# A nanobody interface on the PNT domain of human GABPα

The surface covered by this nanobody (VHH) lay on the PNT domain of human GA-binding protein alpha chain. It was mostly helical, with some loop residues, and mixed hydrophobic side chains with polar and charged ones.

Target sequence: AALEGYRKEQERLGIPYDPIQWSTDQVLHWVVWVMKEFSMTDIDLTTLNISGRELCSLNQEDFFQRVPRGEILWSHLELLRKYV

Starting nanobody: EVQLLESGGGEVQPGGSLRLSCAASGFTVDLRLMSWYRQAPGKQREWVSTISLSGSTKYAESVKGRFTISRDNAKNTLYLQMSSLRAEDTAVYYCATGDLPGPVTREEDYEYWGQGTLVTVKP

Structure prediction before any mutation:
């Protein structure tokens, strides 16, 4: 479900399937998309003004320190990375 | 409803400066790609500058060093600071926005456009 939705956006916009290859703007596009798709509020985008390489270097503990309310983001990222 | 409203245009002498504003509603300016375009009489609309979600900026070669794009998230407004203006800069200036993952210069990639503000640089 969530995987298919973002795959459509990736195809439409030429965003690499593998998040490690994302530019900072592509990371932020993904964050905003997830926020809209799951009706999330109160995510501070400045905490994720990072490249895909840096994003993918975060373990779960580091990610949640950076993004305390990021459970959905983390789960979606894991899904995207698993099926690359 | 997404709306964009440009202001700040006017007449100026060569070498002068102007600051254009684009007030946005229906979205926040740091959540979308924002650009300035311009169209001189009898010419095709051309890309001027872009600011991305990350804050990265890009400029057309013809304006690089003279124009500065910026945004004020608190006022939900995009700006174009223009200096060292030349006759060639005379045009209607438009702001535009798209749901895009980084800077693009193709006007067909932008969903919403303002009505424009006229900048005239006297001969």
């Amino acid at each position: 479900a969530a995987l298919e939705g973002y795959r459509k956006e990736q195809e439409r916009l030429g965003i690499p399937y593998d998040p490690i290859q994302w530019s900072t703007d592509q990371v932020l596009h993904w964050v905003v998309w997830v926020m809209k798709e799951f009706s999330m509020t109160d995510i501070d985008l400045t905490t994720l003004n990072i490249s895909g390489r840096e994003l993918c270097s975060l373990n779960q503990e580091d990610f949640f320190q950076r993004v305390p309310r990021g459970e959905i983001l983390w789960s979606h990222l894991e899904l995207l990375r698993k099926y690359v | 409803e997404v709306q964009l409203l440009e202001s700040g245009g006017g007449e100026v002498q060569p070498g002068g400066s102007l600051r254009l504003s684009c007030a946005a509603s229906g979205f926040t300016v740091d959540l979308r790609l924002m650009s300035w375009y311009r169209q001189a009489p009898g010419k095709q609309r051309e890309w001027v500058s872009t600011i991305s979600l990350s804050g990265s900026t890009k400029y057309a070669e013809s304006v690089k060093g003279r124009f500065t794009i910026s945004r004020d998230n608190a006022k939900n407004t995009l700006y174009l600071q223009m200096s060292s203006l030349r006759a060639e800069d005379t045009a209607v200036y438009y702001c535009a926005t798209g749901d895009l993952p980084g800077p693009v210069t193709r006007e067909e990639d932008y969903e919403y456009w303002g009505q424009g503000t006229l900048v005239t640089v006297k001969p």

Residues were numbered sequentially along each chain, without an antibody scheme. All structures, and every gain, loss or preservation of binding, were computed rather than measured.

In the starting model, the binder's CDR1 rested L31 against target L45. In CDR2, S52 hydrogen-bonded to target D25 and L53 lay against target L28. Binder S54 met target T24, bonding to target D25 through its side chain and to target D25 and N49 through backbone hydrogen bonds. In CDR3, D99 formed a salt bridge with target R12 near the like-charged target E9, while P101 nestled among target L13, I15, Q26 and H29. Each round applied replacements to the baseline, the best design up to that point.

## The CDR2 and CDR3 contacts

In round 1, S54G, P103G and V104G together were predicted to weaken binding. Binder G54 kept the backbone hydrogen bonds but lost the hydroxyl bond to target D25 and the contact with target T24. The replaced CDR3 residues had made little or no contact. Elsewhere, binder L31 left target L45, and binder D99 gained a hydrogen bond to target H29. Either the missing serine or added loop flexibility could have been responsible.

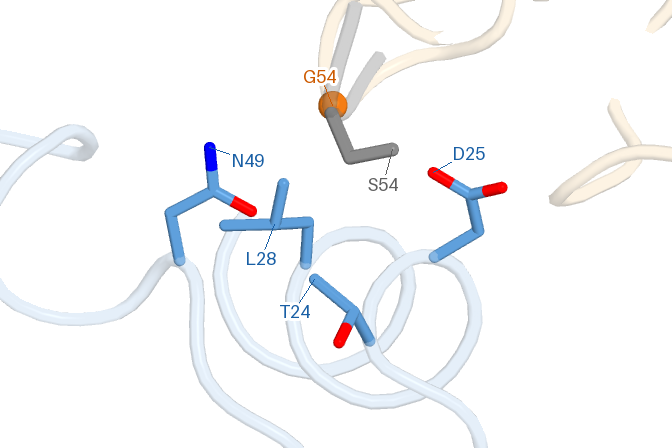
S54G beside target T24, D25, L28 and N49, with the old side chain in gray, the new in orange and target residues in blue. Throughout, dashed lines are the polar contacts of just the one model drawn; a bond that most other predictions lack is treated as absent in the text.

The S54Y, P101L and G102H variant of round 2 was expected to bind the target much worse. It could not be placed reliably, so its contacts were unknown. Each replacement added bulk at or near target D25, which suggested crowding without implicating any one of them. The starting design remained the baseline.

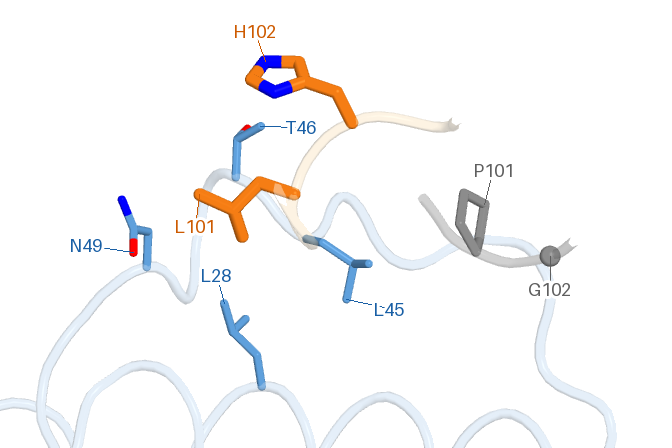
P101L and G102H, with the earlier binder superimposed, near target L28, L45, T46 and N49.

## CDR1 and the surface around target V32

Round 3 built the D30I, L31Y and R32Y variant from the baseline, and it was the stronger binder in prediction. Where leucine had reached only target L45, binder Y31 spread across target V32, M35 and L45, a hydrophobic patch suited to a broad ring. Binder Y32 hydrogen-bonded to target K36, whereas the arginine, positive like that lysine, had held no steady contact. Binder I30 only grazed target L45, and binder D99 gained a hydrogen bond to target H29. The credit could not be divided, and all three replacements entered the baseline.

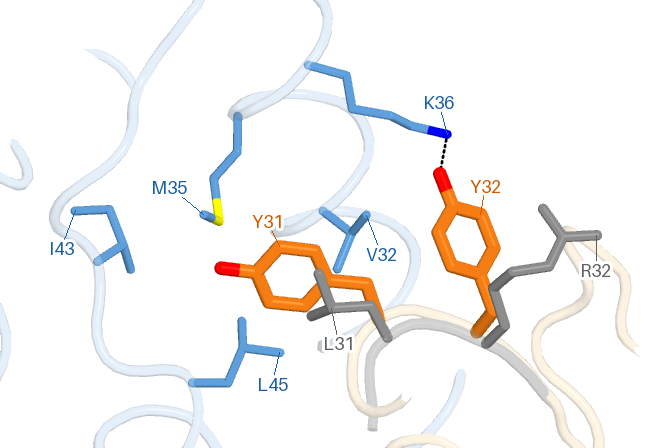
L31Y and R32Y with target V32, M35, K36, I43 and L45.

In round 4, I30T had no appreciable effect on predicted binding. Threonine brushed target L45 as lightly as isoleucine had, suggesting that this peripheral position did not need a fully hydrophobic side chain. The baseline kept I30.

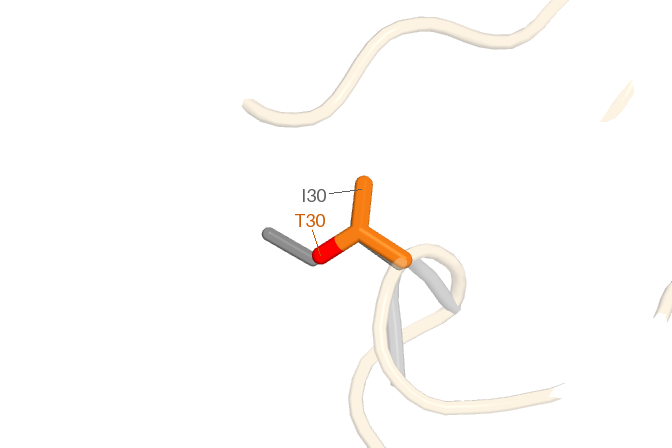
I30T, with no target residue near enough to be drawn.

The Y32L variant of round 5 bound much worse in the calculation. Leucine, lacking a hydroxyl, lost the hydrogen bond to target K36 and settled against target H29 and V32. Binder T28 now met target K36 and binder I30 met target V32 and L45, but binder Y31 lost its whole hydrophobic patch. CDR1 appeared to have shifted into a poorer arrangement, and the variant was dropped.

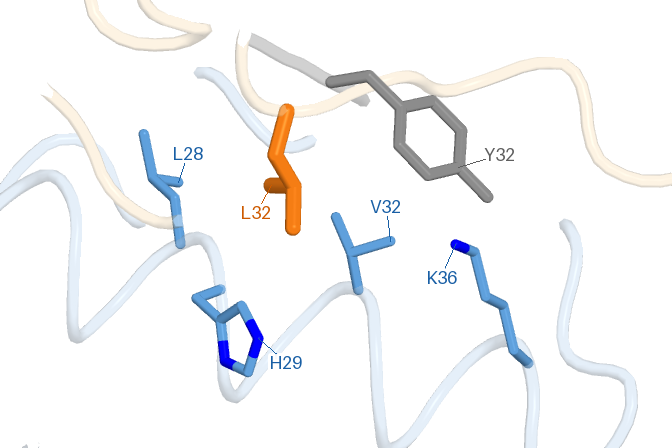
Y32L with target L28, H29, V32 and K36.

Round 6 introduced Y32D, L53W and P101S into the baseline, giving a far weaker predicted binder. No dependable pose emerged. The replacements removed the tyrosine bonded to target K36, enlarged a leucine that by then lay against target L28 and H29, and exchanged a well-packed proline for a small polar residue. Any of these might have been costly, and none was kept.

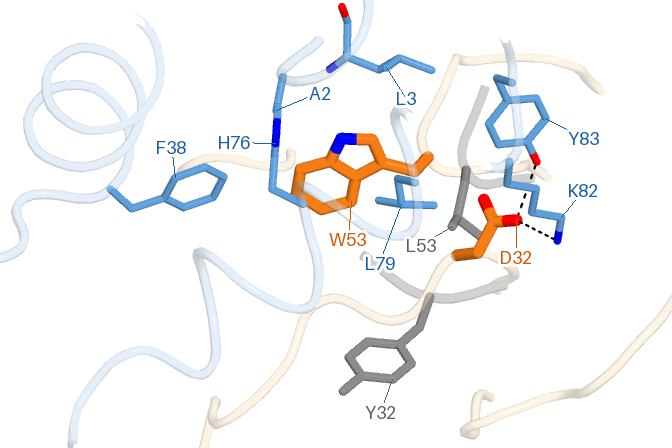
L53W and Y32D, with the earlier binder superimposed, near target A2, L3, F38, H76, L79, K82 and Y83.

In round 7, Y31W, L53N and D99E were computed to weaken binding greatly, and the pose was again uncertain. In the baseline, binder D99 hydrogen-bonded to target H29 and now made its salt bridge with target K36. Glutamate preserved the charge but lengthened its reach, while asparagine put a polar group at a packing site and tryptophan enlarged the CDR1 ring. Their effects could not be separated, and the baseline stood.

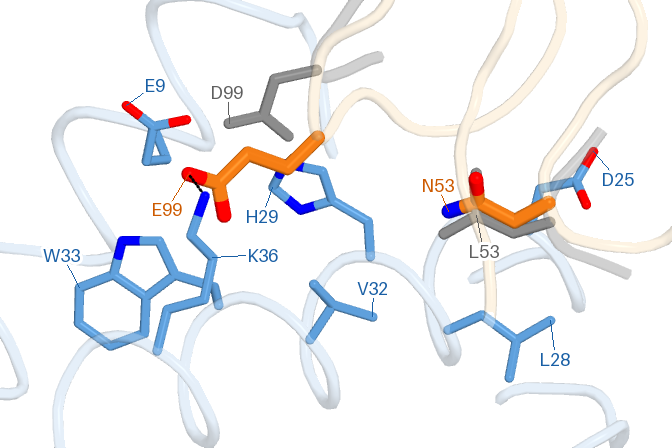
D99E and L53N with target E9, D25, L28, H29, V32, W33 and K36.

The Y31G, Y32R and P103F variant of round 8 was predicted to bind worse. Without its ring, binder position 31 only skimmed target V32 and L45, and binder R32 put a positive charge beside target K36 in place of a hydrogen bond. Binder F103 found no lasting contact. Lost packing and repulsion plausibly outweighed a new backbone hydrogen bond between binder L53 and target D25, and the variant was set aside.

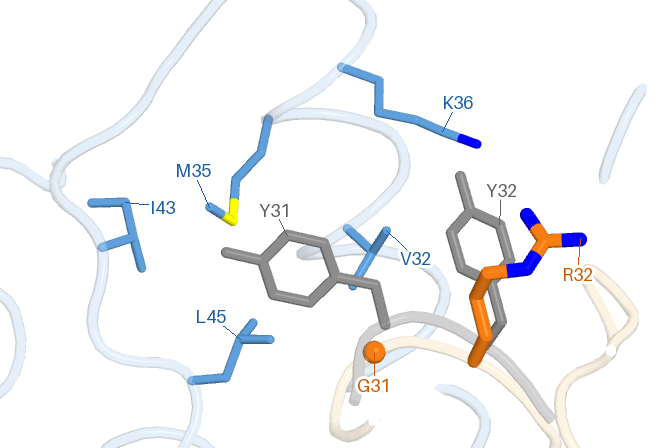
Y31G and Y32R with target V32, M35, K36, I43 and L45.

## The CDR3 and CDR1 sides of the interface

Round 9 built P101I from the baseline, and the modelled binder was neither clearly stronger nor weaker. Isoleucine retained the contacts with target L13 and H29 but gave up target I15 and Q26. Binder L53 gained a backbone hydrogen bond to target D25, while binder D99 lost its salt bridge to target K36. These changes may have offset one another, and proline stayed.

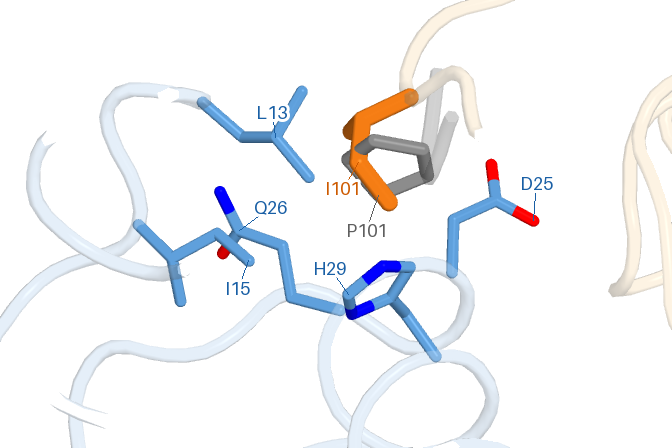
P101I with target L13, I15, D25, Q26 and H29.

In round 10, Y31I sharply weakened predicted binding. Isoleucine made no steady contact where tyrosine had covered target V32, M35 and L45. Binder I30 moved onto target V32 and L45, and binder V29 onto target K36, but binder Y32 lost its hydrogen bond and binder L53 lost target H29. Hydrophobicity alone seemed insufficient at position 31, where the reach of the flat ring may also have positioned its neighbors. Tyrosine was retained.

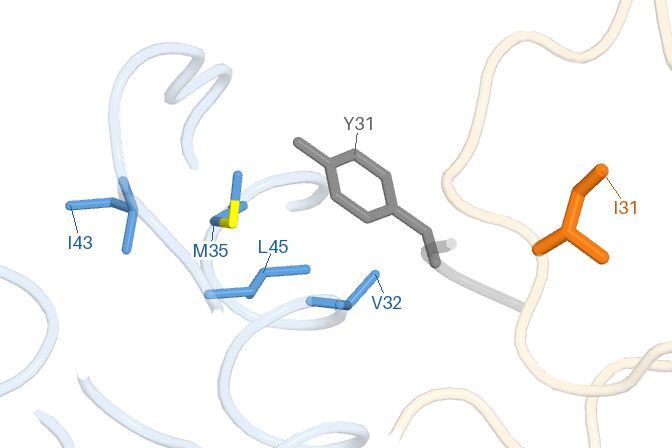
Y31I with target V32, M35, I43 and L45.

The Y32W variant of round 11 was expected to bind worse. Tryptophan made no stable contact, and target K36 lost its hydrogen bond from this position as well as its salt bridge with binder D99. Taken with the leucine result, this suggested that the placement of the tyrosine hydroxyl mattered beyond bulk or aromaticity. The baseline kept Y32.

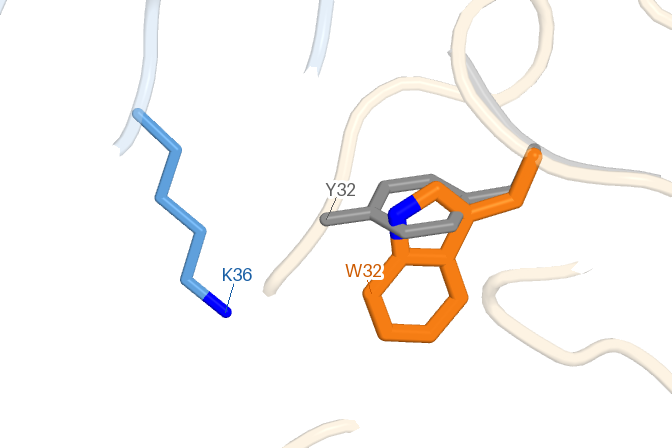
Y32W with target K36.

Round 12 made the V104S variant, which was a slightly stronger binder in prediction. Neither valine nor serine held a steady contact from this CDR3 position, so the contacts did not explain the gain. A small polar residue may have suited the loop better. V104S was carried into the baseline.

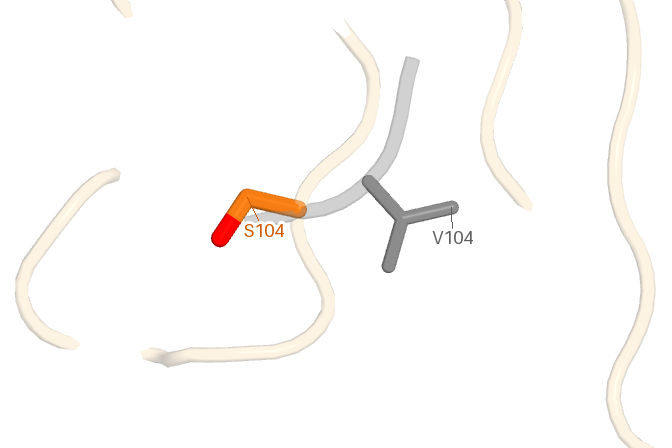
V104S, with no target residue near enough to be drawn.

In round 13, I30W left computed binding essentially unchanged. Despite its size, tryptophan only brushed target L45 and T46, much as isoleucine had brushed the former. Like threonine earlier, it pointed to a tolerant position at the rim of the interface. It was not adopted.

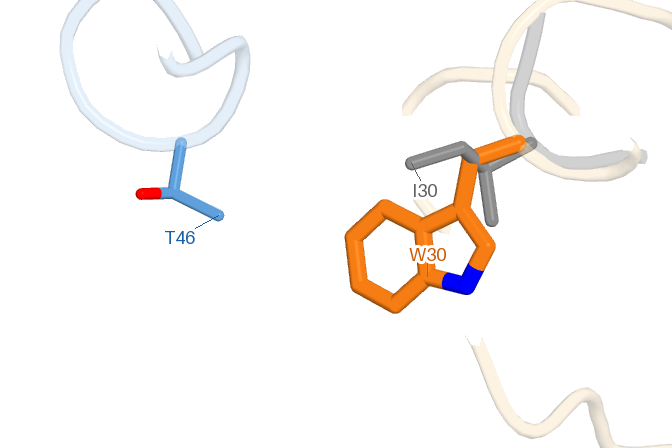
I30W with target T46.

## The loops around target D25

The S54G variant of round 14 was predicted to bind much worse. Glycine kept a backbone hydrogen bond to target D25 but lost the side-chain bond to it, the backbone bond to target N49 and the packing against target T24. Binder Y31 also slipped from target M35, and binder P101 from target D25, which it had come to contact. Isolated from its round 1 companions, the replacement suggested that serine helped seat the wider interface. Serine stayed.

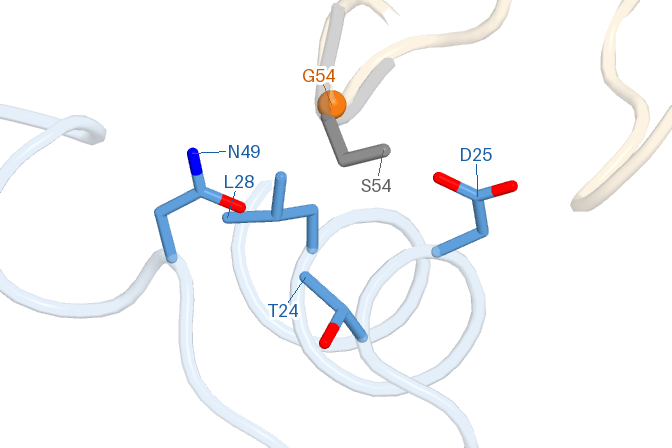
S54G with target T24, D25, L28 and N49.

Round 15 built Y31W, L53M and P101M into the baseline, yielding a far weaker modelled binder. Binder W31 lay against target V32 and K36, abandoning target M35 and L45, although binder I30 met the latter. Binder M53 kept the leucine's contacts and added packing and a backbone hydrogen bond at target D25, while binder M101 kept all the proline's partners except that aspartate. The salt bridge from binder D99 to target K36 disappeared. Plentiful contacts thus did not ensure a favorable prediction, and the set was rejected with no single cause identified.

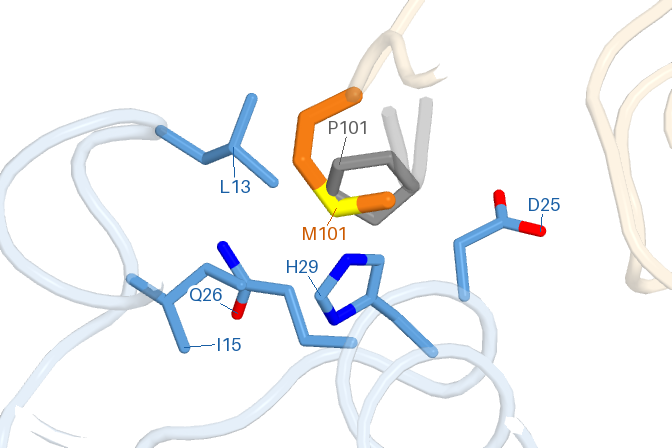
P101M with target L13, I15, D25, Q26 and H29.

In round 16, S54Y was computed to weaken binding severely. As in round 2, the binder had no reliable placement, but here the tyrosine alone sufficed. Its hydroxyl sits on a long, bulky side chain that probably could not fit among target T24, D25 and N49. Glycine had apparently offered too little and tyrosine too much, and the baseline kept serine.

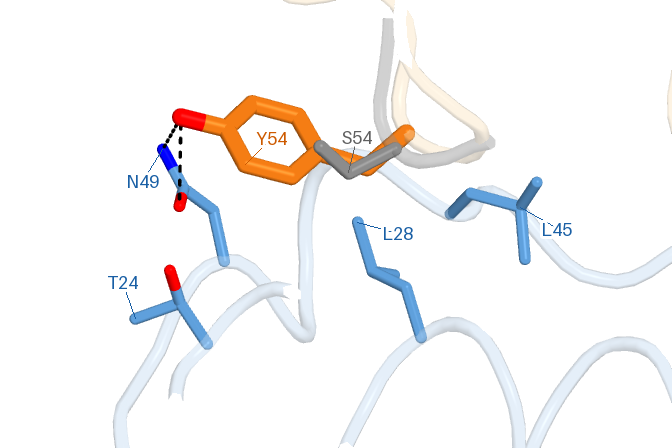
S54Y, with the earlier binder superimposed, near target T24, L28, L45 and N49.

The P103L variant of round 17 was expected to bind slightly better. Proline had only grazed target D25, and leucine made no persistent contact, so no new interaction accounted for the result. Releasing proline's backbone constraint might have eased the shape of CDR3. P103L joined the baseline.

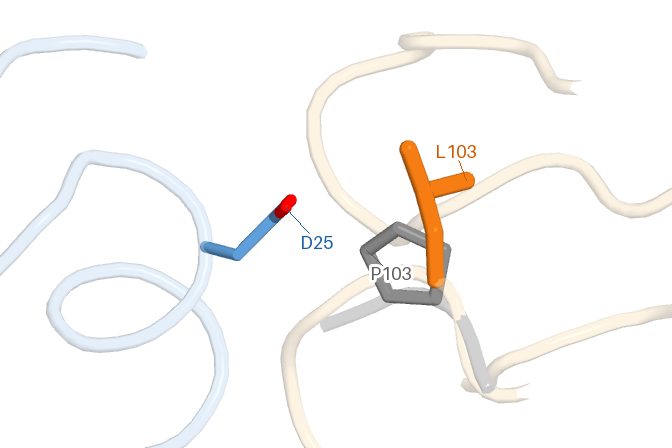
P103L with target D25.

Round 18 built L53Y from that baseline, and it was by far the weaker binder in prediction. Tyrosine lay against target L28 and H29 as leucine had, but binder D99 lost its hydrogen bond to target H29. New packing of binder I30 on target L45 and binder Y32 on target K36 did not compensate. The larger ring may have disturbed the fit around the histidine, and leucine was retained.

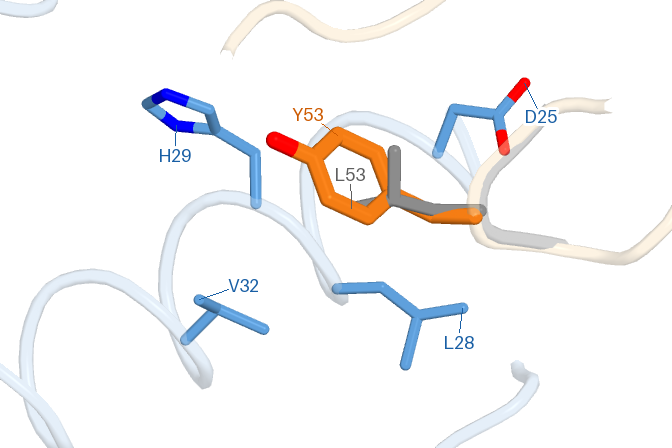
L53Y with target D25, L28, H29 and V32.

## The interface as a whole

The best design carried D30I, L31Y, R32Y, P103L and V104S. It was predicted to bind far better than the starting nanobody, and its interface was modelled with confidence.

Final nanobody: EVQLLESGGGEVQPGGSLRLSCAASGFTVIYYLMSWYRQAPGKQREWVSTISLSGSTKYAESVKGRFTISRDNAKNTLYLQMSSLRAEDTAVYYCATGDLPGLSTREEDYEYWGQGTLVTVKP

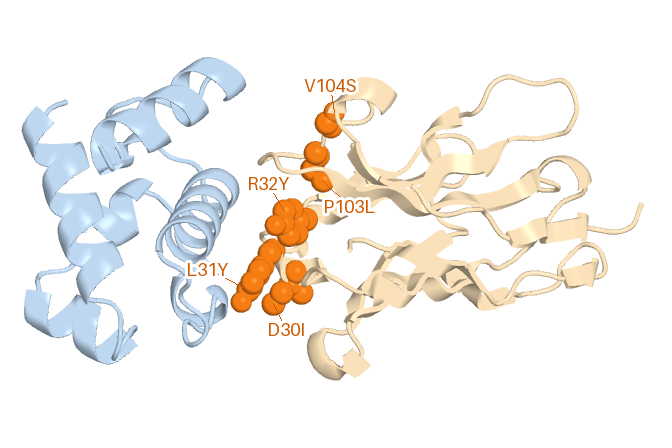
The final complex, with the target in pale blue, the binder in pale orange and side chains differing from the start as orange spheres.

The predictions favored a binder that engaged this target with all three CDRs. In CDR1, they favored tyrosine at 31 to cover target V32, M35 and L45, and tyrosine at 32 to hydrogen-bond to target K36. In CDR2, they favored leucine at 53 against target L28 and H29, and a small hydroxyl-bearing serine at 54 among target T24, D25 and N49. Binder S52 also bonded to target D25 but was never varied. In CDR3, D99, never replaced alone, linked target H29 and K36 despite the nearby target E9. Binder L100 met target L13, and binder P101 lay against target I15, D25, Q26 and H29, although isoleucine served about equally there.

At the margins, binder position 30 accepted varied side chains, and leucine at 103 and serine at 104 gave small predicted gains without steady contact. The predictions disfavored isoleucine at 31, leucine or tryptophan at 32, tyrosine at 53, and glycine or tyrosine at 54. Less directly, they also argued against a positive charge beside target K36. At the central positions, they favored a matching shape and well-placed hydrogen bonds over added bulk.